Interviewer: The target is an HTH tetR-type domain-containing protein from Actinomycetes: MTDRLPHTLRSDARDNRERILDAARAVFAAEGLTVPMREIARRAGVGPATLYRRYPTKEMLVTEAFTDQMRACQSIVDEGLADPDPWHGFCLVIEKICELHARDRGFTAAFMSTFPHAMDFAAIRAYSLTSVAELARRAKDAGRLRPDFVLDDLILMLMANSGIHASSPAARVAASRRFAALTLQAFHTSPASSPLPPAPRLVPGVSTHRRNPTGETDG

The starting nanobody, numbered sequentially along its chain: QVQLQESGGGLVQAGGSLRLSCAASERLPRNSVVGWFRQGPGKEREFAAAIFWHPGITYYADSVKGRFTISRDNDKNTVYLQMNSLKPDDTAVYYCAAGDLFRIRIDSWRPEESYWGQGTQVTVSS

In silico complex, binder last:
């Protein structure tokens, strides 16, 4: 065991970071993203100045707190895109995304957030959403996904999924898996399907404030 | 390993235009971000513009917003920076960089998390 000053200081700094992130994730899961930064500092056992020095904004704290979940989301959507069966790939993504969000309810709140300066988080979210849109396009071309499916339906599904309450984390995950299965049956192409009501705008936008005329096309 | 090659730099009069190109030696991963940074004389390197390879979303530093346009050509594996209404303050070496969307921050690209070109000089005369 070493206690030299430089090593001790690096160890203490890492301990503070981990305490802050652990507290932030717990608070976000229980109470959502509106909890003041001062309260997060209190629960982490650090001063407010220490918290703000490491994370000058709540959006930076949220981004760092859910880095692992964002990478898991990337892996899930990439797995779906690599699946040679478009319907299976789409279903796999829906099932795994629902489970990911059921395991970490704070991540759903973060995913839906619209912080003014969350460009990194919003860009990662846009990657995931447009990847699901590509999966959906492939599944529609294969005749398996209902042609009126839109990304807002995915967001609606995630919002509903976050409302699942159960007696334990394991029970919540089990309920989420059943919900995903029911939802996938509803997304399946059916000749007898009635038209859906107009889709509300639910997909969080990052580019609405910063998109230029050429951002959607190659020059 | 991916290599980036900038081209299109040169001398231009204030108010003029110039188009920079950044060609990647290999197809970039779908989760790539390509950015342009610049370093003026005696100044630190600063962010100018970035494009997310997928889905093509763009970001700009306030100092170039409205004057610079970043775009990509998937078939040529190339990113372009169209620079209009150039000012003497735009004089700099312009660097192309690429990184992983899930590892970099748009406003801070660390060398260990990104690939950089050698740079191309842009000089804007009065």
């Amino acid at each position: 065991m070493t206690d030299r000053l430089p090593h001790t200081l690096r160890s203490d700094a890492r301990d503070n970071r981990e305490r802050i992130l652990d507290a932030a994730r717990a608070v976000f899961a229980a109470e959502g993203l509106t909890v003041p930064m001062r309260e997060i500092a209190r629960r982490a056992g650090v001063g407010p100045a220490t918290l703000y020095r490491r994370y000058p904004t709540k959006e930076m704290l949220v981004t760092e707190a859910f880095t692992d979940q964002m990478r898991a989301c990337q892996s899930i959507v990439d797995e779906g895109l690599a699946d040679p069966d478009p319907w299976h790939g789409f279903c796999l993504v829906i099932e795994k995304i629902c489970e990911l969000h059921a395991r970490d309810r704070g991540f759903t709140a973060a995913f839906m957030s619209t912080f003014p300066h969350a460009m990194d988080f919003a860009a990662i979210r846009a990657y995931s959403l447009t990847s699901v849109a590509e999966l959906a396009r492939r599944a529609k071309d294969a005749g398996r996904l209902r042609p009126d499916f839109v990304l807002d339906d995915l967001i609606l599904m995630l919002m509903a999924n976050s409302g699942i309450h159960a007696s334990s984390p394991a029970a919540r995950v089990a309920a989420s898996r059943r919900f995903a299965a029911l939802t996938l049956q509803a997304f399946h192409t059916s000749p007898a399907s009635s038209p859906l009501p107009p889709a509300p705008r639910l997909v969080p936008g990052v580019s609405t404030h910063r998109r230029n005329p050429t951002g959607e096309t190659d020059g | 390993q991916v290599q980036l090659q900038e081209s299109g730099g040169g001398l231009v009069q204030a108010g003029g235009s110039l188009r920079l190109s950044c060609a990647a030696s290999e197809r970039l991963p779908r989760n790539s971000v390509v950015g342009w940074f610049r370093q003026g004389p005696g100044k630190e390197r600063e962010f100018a513009a970035a494009i997310f390879w997928h889905p093509g979303i763009t970001y700009y530093a306030d100092s170039v917003k409205g004057r610079f346009t970043i775009s990509r050509d998937n078939d040529k594996n190339t990113v372009y920076l169209q620079m209009n209404s150039l000012k003497p303050d735009d004089t700099a070496v312009y660097y192309c960089a690429a990184g992983d969307l899930f590892r970099i921050r748009i406003d801070s690209w660390r060398p260990e998390e990104s690939y950089w070109g050698q740079g191309t000089q842009v000089t804007v005369s009065s």

Designer: Every structure and binding outcome here is computed rather than measured.

Interviewer: Assume H54F, L101I and D107T are introduced into the binder. Is binding predicted to drop?

Designer: No, it's predicted to rise, making this the running best. In CDR2, H54 lies against target Y127 and hydrogen-bonds to T130; phenylalanine packs on both. In CDR3, I101 keeps only target I124 of leucine's partners, while T107 removes a negative charge near target D120. Less repulsion may help, but no edit is isolated.

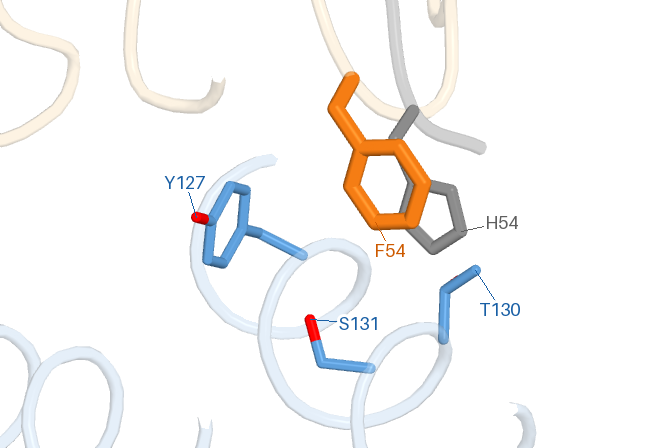
H54F beside target Y127, T130 and S131, with the old side chain gray, the new one orange and target residues blue. The close-ups each come from a single predicted structure, whose polar contacts are dashed; the discussion ignores those that don't recur across predictions.

Interviewer: Tell me plainly whether F54L, R105I and I106L should help or harm binding.

Designer: Harm, by prediction. L54 and L106 keep their predecessors' contacts, though the pose shifts. R105 in CDR3 forms a salt bridge with target E64 and a hydrogen bond to T67. Isoleucine can make neither, which is the likeliest cost.

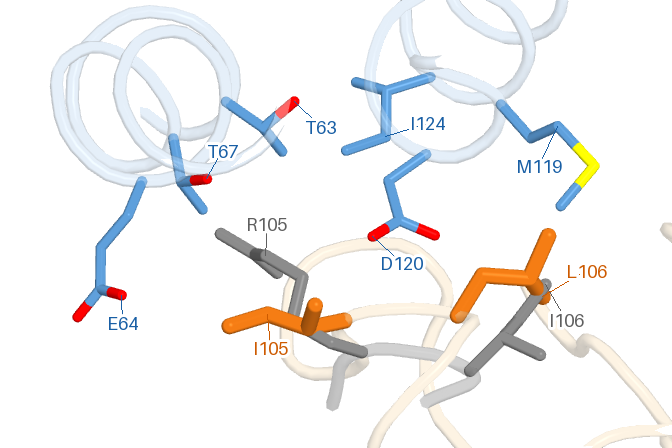
R105I and I106L near target E64, T67 and D120.

Interviewer: Classify the predicted effect of R30A, N31G and D100N: enhancing, neutral or detrimental?

Designer: Strongly detrimental, with no reliable placement on the target. R30 and N31 in CDR1 both rest on target Y127, and R30 hydrogen-bonds to S131. Shrinking them plausibly removes that support, although D100N, at a position without steady contact, could contribute.

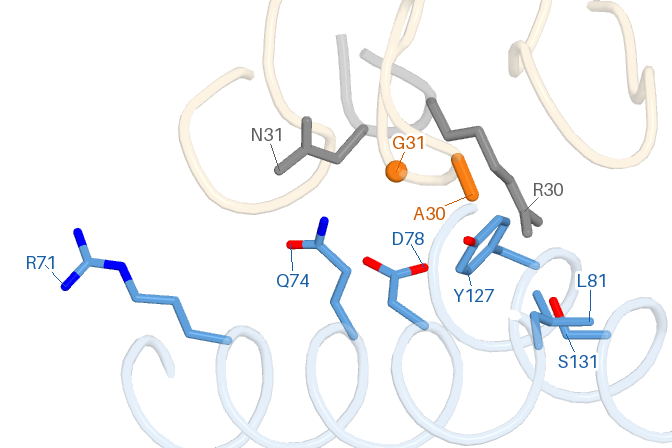
R30A and N31G near target Y127 and S131.

Interviewer: Does F102E sacrifice predicted binding strength?

Designer: Yes, heavily, and the binder's position becomes uncertain. F102 in CDR3 nestles among target M70, R71, Q74 and I124. Glutamate's charge probably suits the greasy methionine and isoleucine poorly, even with an arginine nearby.

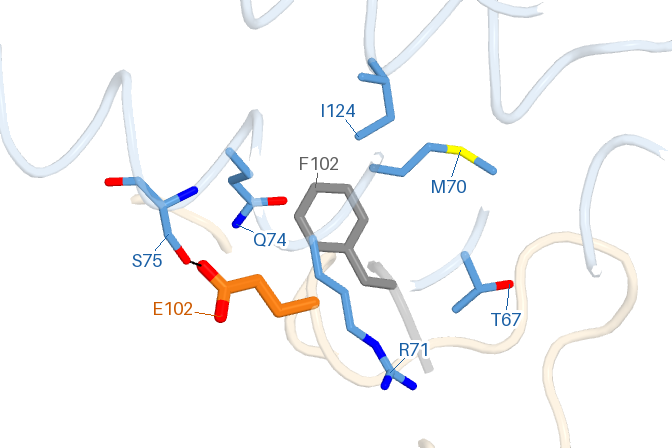
F102E among target M70, R71, Q74 and I124.

Interviewer: Explain briefly how Y59G changes predicted binding.

Designer: It leaves binding about as is, so the running best stands. Y59 in CDR2 leans on target M119, which glycine only grazes. The pose shifts and binder F52 reaches M119, perhaps compensating.

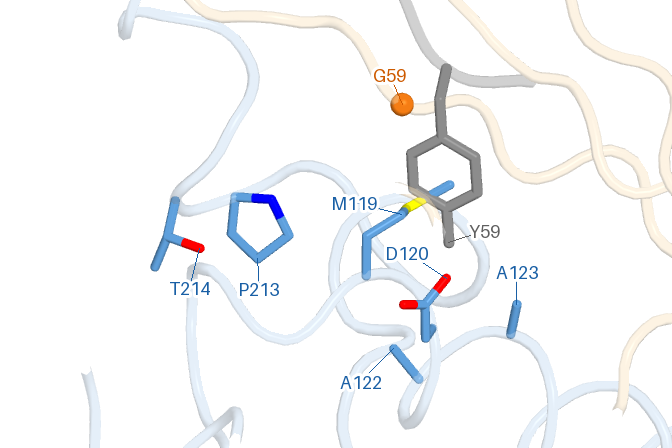
Y59G near target M119 and A123.

Interviewer: Suppose we introduce P55L. Is binding predicted to drop?

Designer: No, it's predicted to stay level, and proline remains. This CDR2 position trades target T130 for Y127 while keeping A126, and binder F102 also reaches Y127 as the pose adjusts. The larger hydrophobic side chain brings no evident advantage.

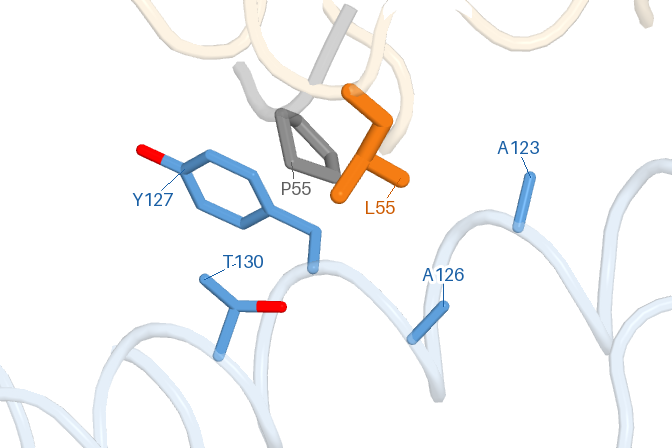
P55L beside target A126, Y127 and T130.

Interviewer: Should P55N help or harm?

Designer: It's predicted to help, and becomes the running best. Asparagine gives up proline's contacts with target A126 and T130. But the pose shifts: binder F54 gains target A126, I101 gains A123, and F102 makes a backbone hydrogen bond with R71. The benefit seems to come from how other residues settle.

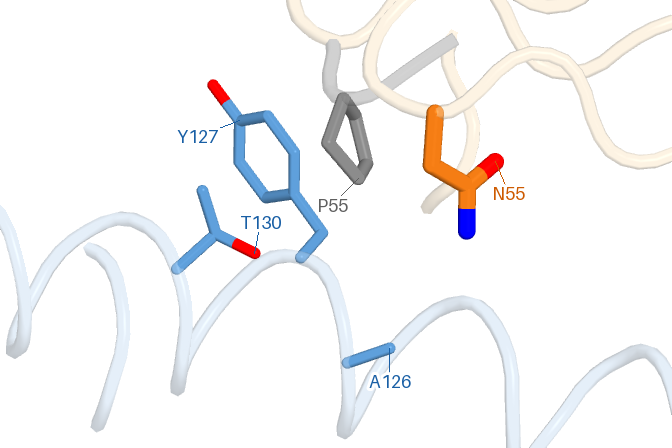
P55N near target A126, Y127 and T130.

Interviewer: How would you classify R30F, N31A and R105H together?

Designer: As severely detrimental in the prediction, which finds no trustworthy pose. The edits alter both CDR1 contacts with target Y127 and replace the arginine that reaches target E64 and T67. Histidine is shorter and mostly uncharged, so probably substitutes poorly, but the blame can't be divided.

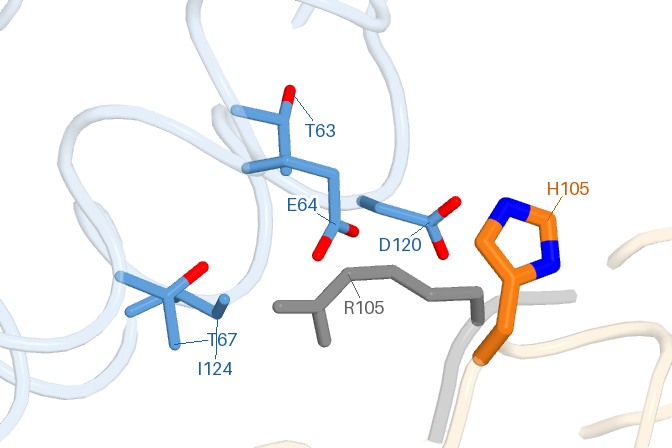
R105H near target E64 and T67, with the variant laid onto the earlier design's pose.

Interviewer: Do I104V, W109L and S114A sacrifice strength?

Designer: No, predicted strength is preserved, though the edits aren't adopted. All lie in CDR3: position 104 only brushes target D120 before and after, and the others make no lasting contact. Elsewhere, binder R110 pairs with target E64 but approaches the like-charged R17, and I101 loses target A123.

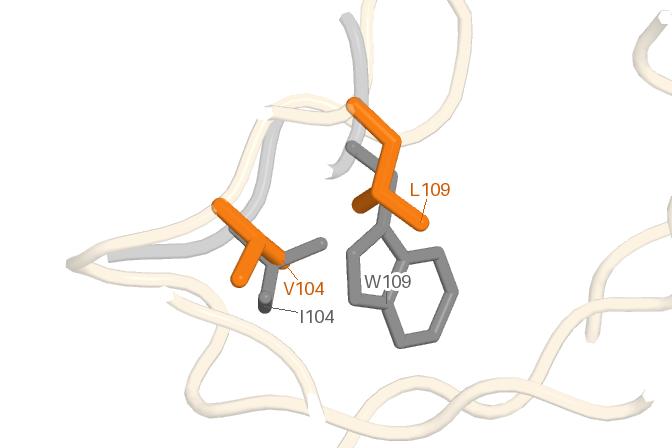
I104V and W109L, with no target residue close enough to be drawn.

Interviewer: What do R103K, I104V and R105L do?

Designer: They sharply erode predicted binding. Positions 103 and 104 hardly engage the target either way. L105 still packs on target T63 and D120 but loses the bonds to E64 and T67, and binder I101 slips off target A123 and I124. New polar contacts from binder T107 and R110 apparently can't compensate.

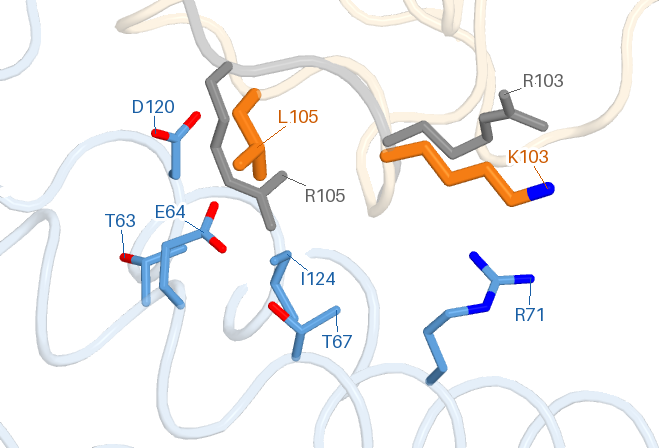
R105L and R103K near target E64, T67 and R71.

Interviewer: Assume F54V is introduced. Is binding predicted to drop?

Designer: Yes, steeply. Phenylalanine spans target A126, Y127 and T130, whereas valine reaches only Y127. The pose moves, and binder R105 loses target T63 and T67, despite N55 gaining a hydrogen bond to target T130. Valine appears too short for this stretch of helix.

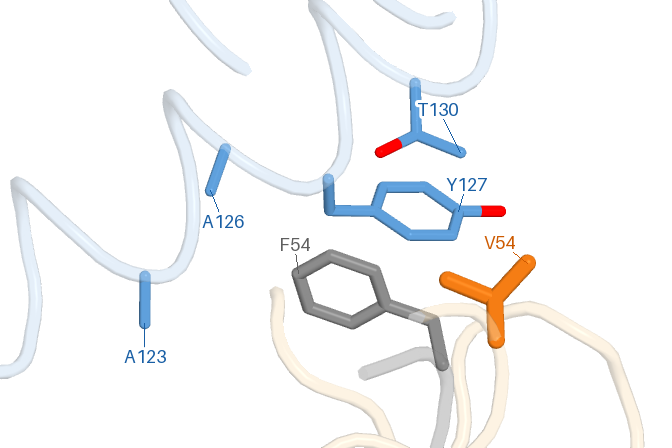
F54V against target A126, Y127 and T130.

Interviewer: Plainly, do Y59R, F102A and R103I help or harm?

Designer: They do great harm to predicted binding. R59 keeps target M119, and I103 gains packing on target R71. Alanine at 102, however, loses target M70, I124 and Y127. As with glutamate, losing the ring's hydrophobic contacts is the likely problem.

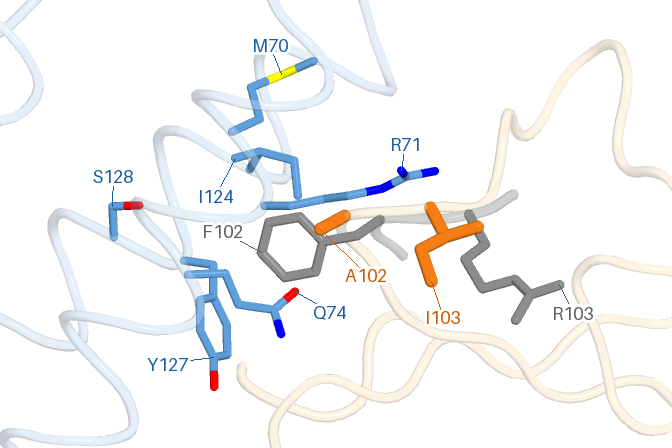
F102A and R103I near target M70, R71, I124 and Y127.

Interviewer: Are F52W, R105L and I106N enhancing, neutral or detrimental?

Designer: Very detrimental, as modelled. W52 in CDR2 keeps target A123. L105 retains only target D120, while N106 swaps a backbone hydrogen bond with D120 for contacts at target M60 and T63. Binder I101 and F102 lose contacts too. Losing arginine again looks costly, though it never changes alone.

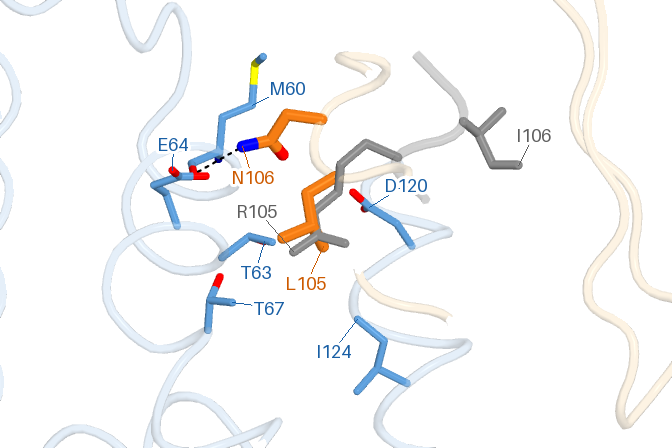
R105L and I106N near target M60, E64, T67 and D120.

Interviewer: Does R30I sacrifice strength?

Designer: Yes, predicted strength falls. Arginine and isoleucine both pack on target Y127, so the contacts don't explain the loss.

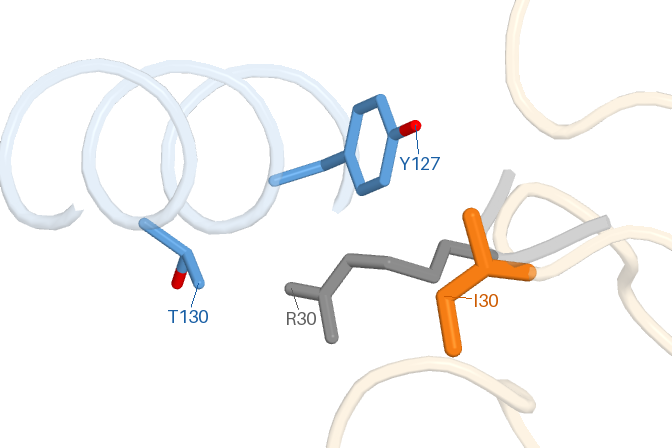
R30I near target Y127 and T130.

Interviewer: Explain how F52L, I104V and S114A change binding.

Designer: They boost predicted binding, giving a new running best. Leucine keeps phenylalanine's contact with target A123 in a shifted pose, while V104 and A114 have no steady partners. Those two edits were neutral alongside W109L, which hints that the smaller side chain at 52 fits better, without proving it.

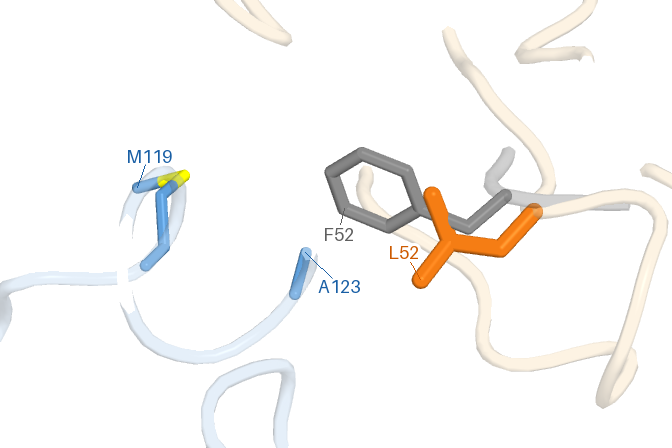
F52L beside target M119 and A123.

Interviewer: Assume T58I, I101V and F102Y are introduced. Is binding predicted to drop?

Designer: Yes, substantially. Position 58 in CDR2 stays off the interface, V101 adds target Y127, and Y102 keeps the ring's contacts while hydrogen-bonding to target Q74 and S128. Yet the pose shifts and binder R105 loses its bond to target T67. Accommodating the hydroxyl may be costly, but the contacts leave so large a drop unexplained.

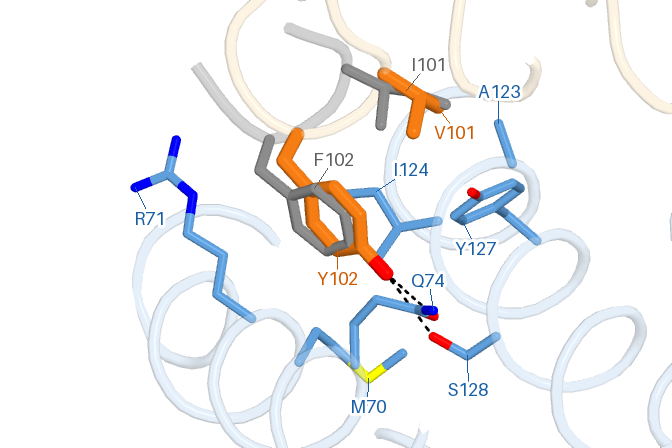
F102Y and I101V near target Q74, I124, Y127 and S128.

Interviewer: Which design is best overall?

Designer: The one carrying F52L, H54F, P55N, L101I, I104V, D107T and S114A, predicted to bind far better than the start, with a confident interface: QVQLQESGGGLVQAGGSLRLSCAASERLPRNSVVGWFRQGPGKEREFAAAILWFNGITYYADSVKGRFTISRDNDKNTVYLQMNSLKPDDTAVYYCAAGDIFRVRITSWRPEEAYWGQGTQVTVSS

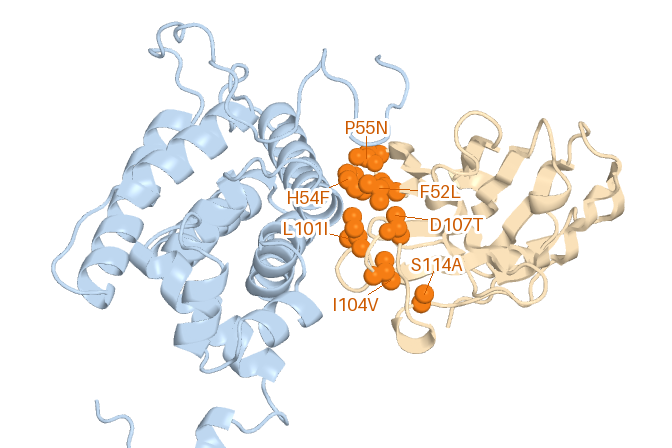
The final complex, with the target pale blue, the binder pale orange and side chains that differ from the start as orange spheres.

Interviewer: What does this target want from a binder?

Designer: The predictions favor hydrophobic coverage of its helices, flanked by charge pairs. Binder F102 sits among target M70, R71, Q74, I124 and Y127, and F54 spans target A126, Y127 and T130. Aliphatic L52 and I101 cover target A123, while R30 and N31 lean on target Y127.

On the polar side, they favor arginine at 105 for target E64 and T67. Binder I106 makes a backbone hydrogen bond with target D120, and binder D100 pairs with target R71. Asparagine is preferred at 55, while 59 and 104 seem tolerant.

They argue against a small or acidic residue at 102, valine at 54, replacing R30 or R105, and possibly negative charge near target D120. Extra hydrogen bonds alone don't ensure better predicted binding.